# A minibinder against a winged helix-turn-helix transcriptional regulator from Acidimicrobiales

Target sequence: MHPLEAISEPRRREILARLAELGSVSVSELADTLPVSRPAVSQHLRILLDAGIVDERRDGRRRLYSINPDGLTRARAAIEVFLVNELDDLETAARNFARFAPTTGSEDPTHG

Starting binder sequence: QNSFIYNLIKDFIKIYYAQFARAVKKGGPGPEPEPILESFEKKPEEIIEKLEKSEKSGEPISKNDLKDVRTFLDTADSFIKKELKKKQ

Nothing here was measured: the structures and the effects of mutations are all computational predictions.

## Binder helices 1 and 4

The first candidate, with Lys63Arg and Arg70Lys in binder helix 4, ranked about level with its parent, the starting design. Lys63 had packed against target Leu87 and formed a salt bridge with Glu91, whereas the arginine found no steady partner. Position 70 went from no stable contact to grazing target Glu80. Both swaps preserved positive charge, and neither was kept.

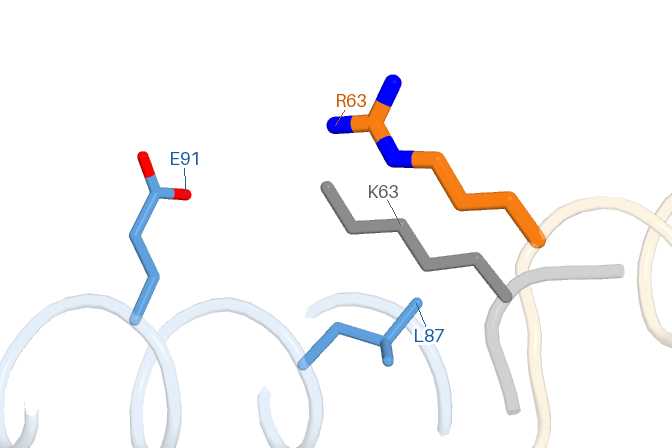
Lys63Arg beside target Leu87 and Glu91, with the old side chain gray, the new one orange and target residues blue. Only one of the repeated predictions is pictured each time, with dashes for its possible hydrogen bonds; the text counts only contacts that most of the models share.

Asp11Thr in helix 1, together with Leu66Val in helix 4, was expected to reduce affinity. Threonine still lay against target Arg13 but lacked the charge for the aspartate's salt bridge. The shorter valine held target Leu87 and lost Leu83. Either loss could have been responsible, and the parent stayed.

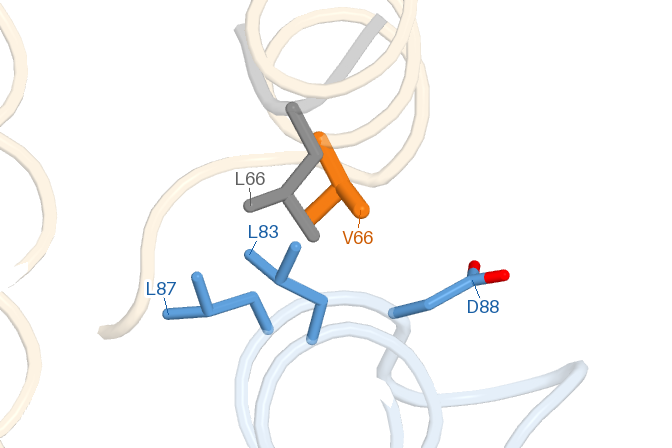
Leu66Val with target Leu83, Leu87 and Asp88.

Ile5Leu and Leu8Ile, both in helix 1, left the ranking essentially unchanged and were not adopted. Residue 5 kept target Phe82 and traded Leu83 for Ile79, while residue 8 kept Arg13 and Ile79 but released Ile7. This largely hydrophobic patch seemed to accept a reshuffling of similar side chains.

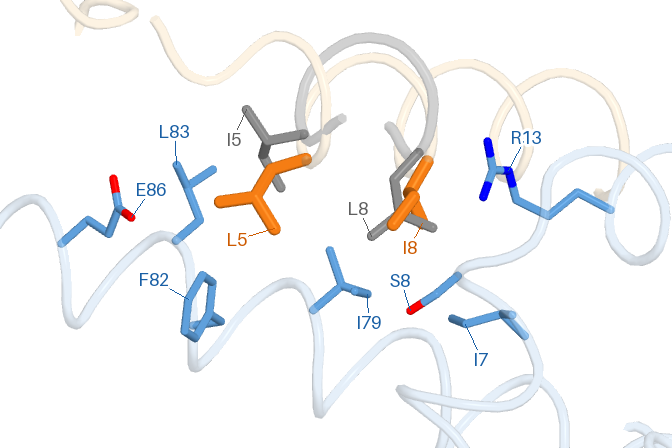
Leu8Ile and Ile5Leu among target Ile7, Arg13, Ile79, Phe82 and Leu83.

The candidate carrying Tyr16Ala in helix 1 and Leu84Lys in helix 4 ranked worse and was dropped. Alanine gave up the tyrosine's packing on target Leu72 and Arg76. Lys84 exchanged a nonpolar contact with target Pro69 for a salt bridge to Asp70, and binder Lys81 lost its hold on target Pro69 and Thr73. The new ion pair apparently did not cover these losses.

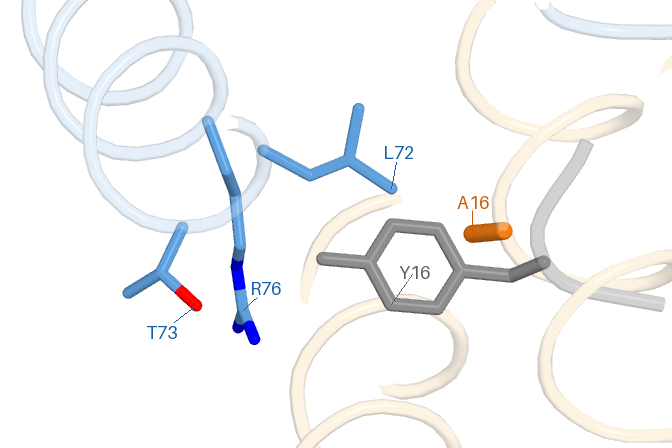
Tyr16Ala with target Leu72, Thr73 and Arg76.

Gln19Trp in helix 1 and Lys63Leu were expected to hurt badly, so the parent stood. Tryptophan touched the same target residues as glutamine, Ala20 and Ile67, gaining no partner for its bulk. Leu63 packed on target Leu87 and Glu91 but could not form a salt bridge, and binder Lys81 again left target Pro69 and Thr73. The two mutations' shares could not be separated.

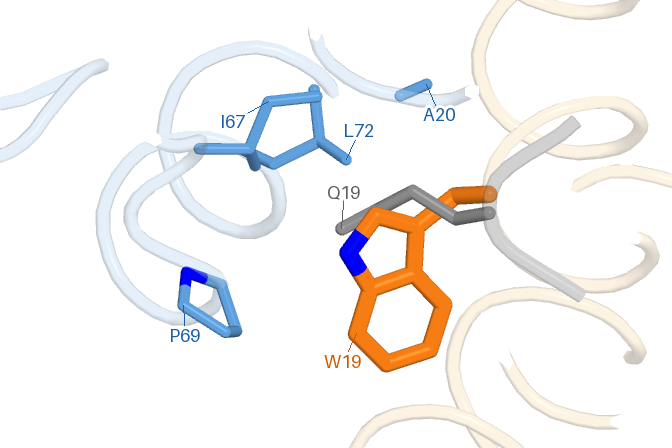
Gln19Trp with target Ala20, Ile67, Pro69 and Leu72.

With Leu8Arg and Tyr16Asp, the candidate ranked far worse and was discarded. The binder could no longer be placed reliably, so the new contacts were unknown. In the parent, Leu8 lay against target Ile7, Arg13 and Ile79, and Tyr16 against Leu72 and Arg76. Burying charges there was probably costly, particularly an arginine next to the target's own Arg13.

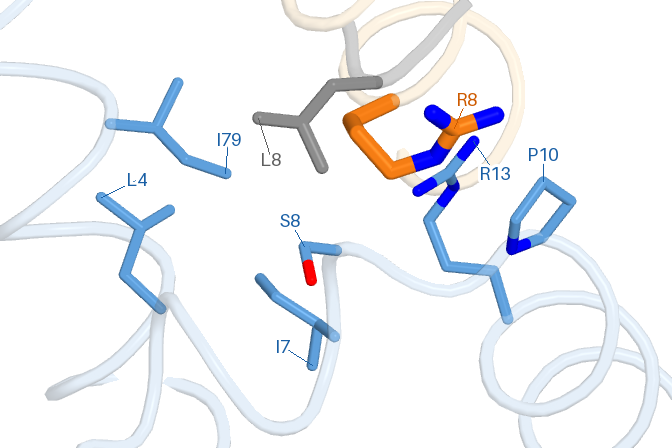
Leu8Arg, overlaid on the parent's pose, near target Ile7, Arg13 and Ile79.

## Around target Ala20, Arg13 and Arg76

Ala18Val in helix 1 and Asp74Gly in helix 4 were expected to lower affinity and were not retained. Valine added target Glu21 to the existing Ala20 contact, although binder Arg22 lost target Leu22 and Gly23. Glycine removed the salt bridge to target Arg76 and, being a poor helix former, may also have loosened helix 4.

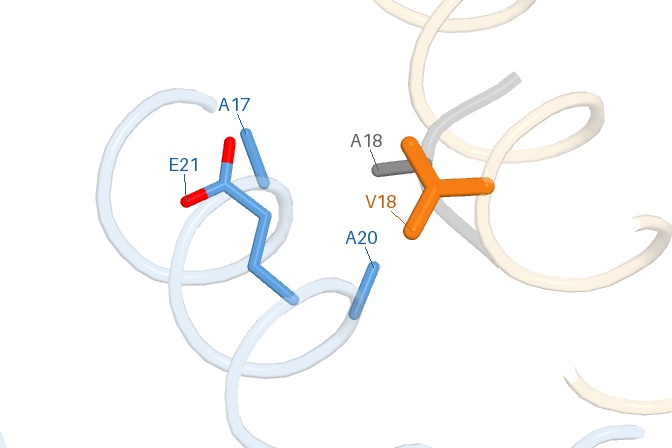
Ala18Val with target Ala17, Ala20 and Glu21.

Combining Asp11Gln with Gln19Asn gave a much worse ranking, leaving the parent in place. The neutral Gln11 packed on target Arg13 without a salt bridge, and the shorter Asn19 reached target Ala20 but not Ile67. Both the acid at 11 and the reach of residue 19 plausibly mattered.

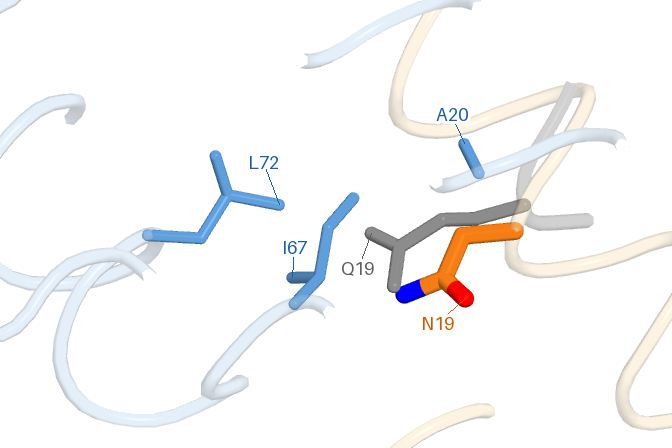
Gln19Asn with target Ala20, Ile67 and Leu72.

Arg22Gln in helix 1 and Leu73Phe in helix 4 made little predicted difference and were set aside. Glutamine kept target Gly23 and replaced packing on Leu22 with a hydrogen bond to the Glu21 backbone. Phenylalanine lay against target Arg76 as leucine had, suggesting there was room for a ring.

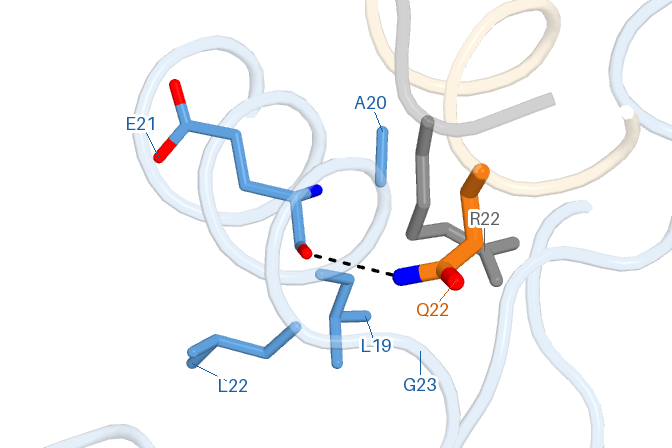
Arg22Gln with target Glu21, Leu22 and Gly23.

Phe12His in helix 1, paired with Leu73Lys, was expected to reduce affinity sharply and was rejected. No dependable binding geometry emerged. Phe12 had nestled among target Ile7, Leu72, Ala75, Arg76 and Ile79, a mostly nonpolar pocket likely to suit the smaller, polar histidine poorly. Lys73 would also have brought positive charge toward target Arg76, so either mutation could have done the damage.

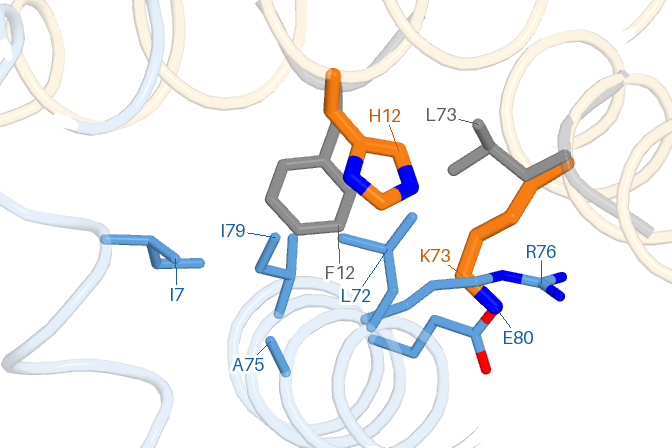
Phe12His and Leu73Lys, overlaid on the parent's pose, with target Ile7, Leu72, Ala75, Arg76 and Ile79.

Asp11Val with Asp74Lys ranked far below the parent, which was retained. Val11 merely packed on target Arg13, and Lys74 only brushed Arg76 and Glu80, so neither arginine kept its salt bridge. Binder Gln19 also came away from target Ala20 and Ile67. Losing the acids, with one charge reversed, was the likeliest cause.

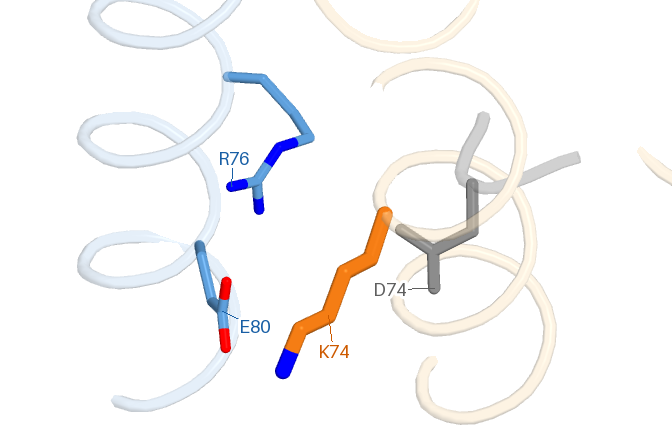
Asp74Lys with target Arg76 and Glu80.

Asp11Glu and the loop mutation Pro60Phe were expected neither to help nor to hurt, and were not carried forward. Glutamate preserved the salt bridge to target Arg13, consistent with charge mattering more than length here. Phe60 extended the proline's contact with target Leu90 to Glu86 and Leu87, with no net benefit.

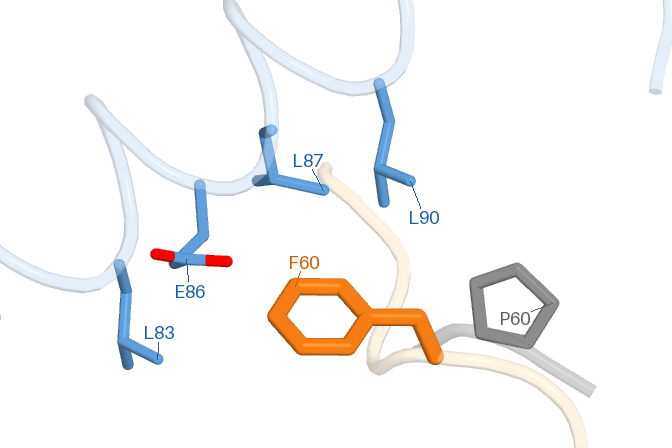
Pro60Phe with target Leu83, Glu86, Leu87 and Leu90.

Pro35Lys in helix 2 and Leu73His were expected to enhance affinity, and this candidate became the parent. Residue 35 had no steady target contact in either form, and His73 packed on target Arg76 as leucine had. Binder Tyr16 gained a hydrogen bond to target Arg76, and binder Ile15 reached target Leu72, but both contacts had also appeared in candidates that did not improve. Replacing proline may have steadied helix 2, though the contacts did not explain the gain.

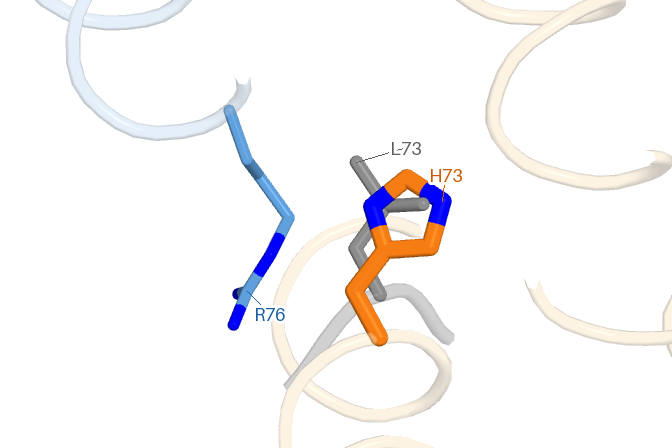
Leu73His against target Arg76.

## Along helix 1 and across to helix 4

On this parent, Ile5Thr and Lys26Ala, both in helix 1, ranked about the same and were not kept. Isoleucine's packing on target Phe82 and Leu83 dwindled to glancing contacts with those residues and Glu86. Residue 26 made no lasting contact before or after. Position 5 therefore looked fairly forgiving.

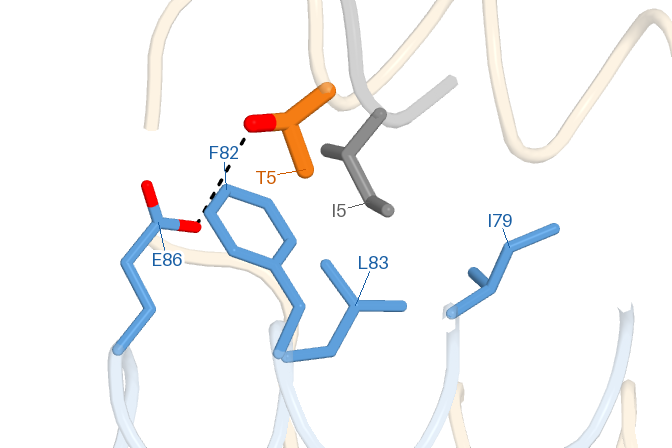
Ile5Thr with target Ile79, Phe82, Leu83 and Glu86.

Tyr16Ser, with Pro44Leu in helix 3, produced no clear change in rank, and the parent remained. Serine barely reached target Arg76, giving up the tyrosine's packing and hydrogen bond, while residue 44 stayed out of steady contact. Binder Asp74 and Lys81 also lost their salt bridges to target Arg76 and Asp70. The contacts did not account for this tolerance, which cautioned against blaming the earlier setbacks on the missing tyrosine alone.

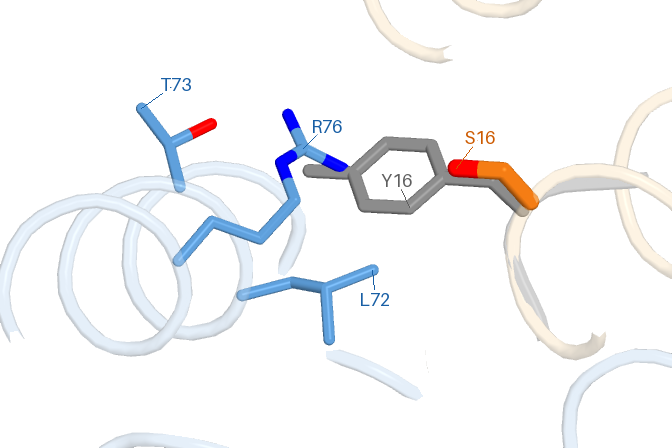
Tyr16Ser with target Leu72, Thr73 and Arg76.

Gln19Phe and Lys63Arg together ranked better and became the new parent. Phenylalanine left target Ala20, kept Ile67 and added Pro69 and Leu72, a nonpolar surface well suited to an aromatic ring. Since the tryptophan had not reached those additional residues, shape may have mattered more than bulk. Lys63 had no steady contact in the preceding parent, whereas Arg63 packed on target Leu87 and formed salt bridges with Asp88 and Glu91. The same arginine had not engaged in the first candidate, so its role seemed to depend on context, and neither mutation could take sole credit.

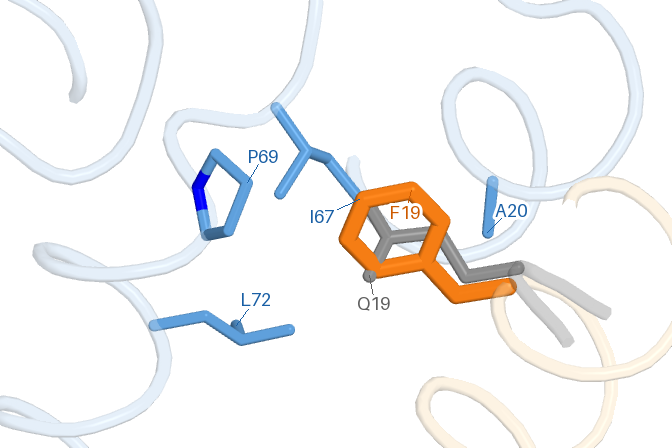
Gln19Phe with target Ala20, Ile67, Pro69 and Leu72.

Lys26Ala with Arg70Lys was expected to hurt substantially and was not adopted. Residue 26 again had no steady partner. Arg70 had by now settled against target Glu80, which lysine only skimmed, and binder Asp74 ended up near that like-charged glutamate. Binder Phe12, Tyr16 and Lys81 also lost contacts with target Arg13, Thr73 and Pro69, respectively. Arg70 may have been shielding the acids from each other, but both mutations had been tolerated in other pairings, so this reading was tentative.

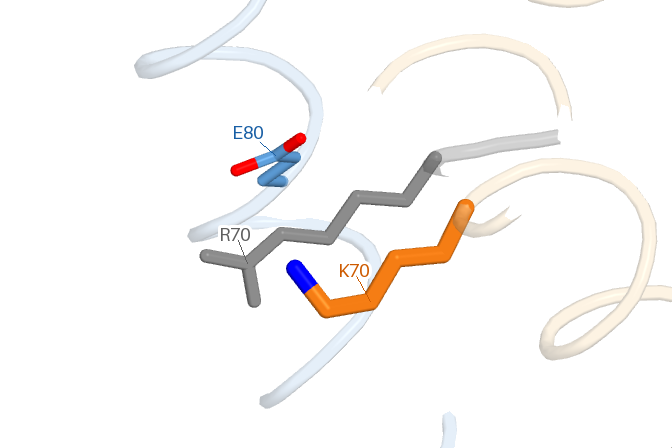
Arg70Lys beside target Glu80.

## The complete interface

The best design carried Gln19Phe, Pro35Lys, Lys63Arg and Leu73His. It ranked far better than the start, with a confidently predicted interface.

Final binder sequence: QNSFIYNLIKDFIKIYYAFFARAVKKGGPGPEPEKILESFEKKPEEIIEKLEKSEKSGEPISRNDLKDVRTFHDTADSFIKKELKKKQ

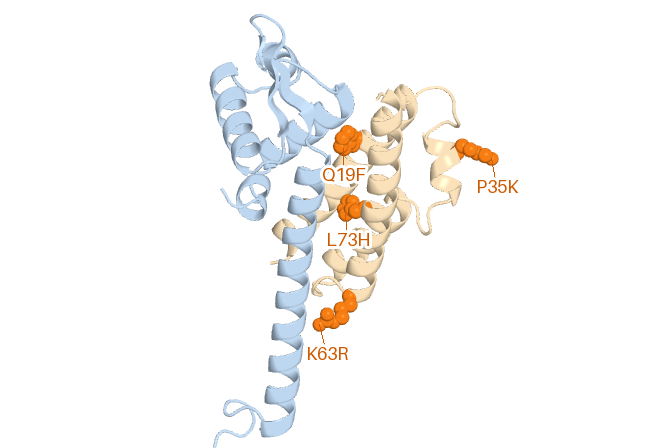
The final complex, with the target pale blue, the binder pale orange and side chains that differ from the start as orange spheres.

The predictions favored a hydrophobic face on binder helix 1: an aliphatic residue at 8 against target Ile7 and Ile79, Phe12 in the pocket by Leu72 and Ala75, Ile15 on Leu16 and Ala17, and Phe19 over Ile67, Pro69 and Leu72. On binder helix 4, they favored leucines at 66 and 84, against target Leu83 and Pro69 respectively, and histidine at 73 against Arg76.

Around this core, they favored complementary charge: aspartate or glutamate at binder position 11 for target Arg13, probably an acid at 74 for Arg76, and, in the final context, Arg63 toward Asp88 and Glu91 and Arg70 toward Glu80. Binder positions 5, 22 and 60 allowed some variety, and 16 tolerated serine.

The features to avoid, all inferred from paired mutations, were charged or polar side chains at binder positions 8 and 12, an acid at 16, loss of the acid at 11, asparagine or tryptophan at 19, and lysines facing target Arg76.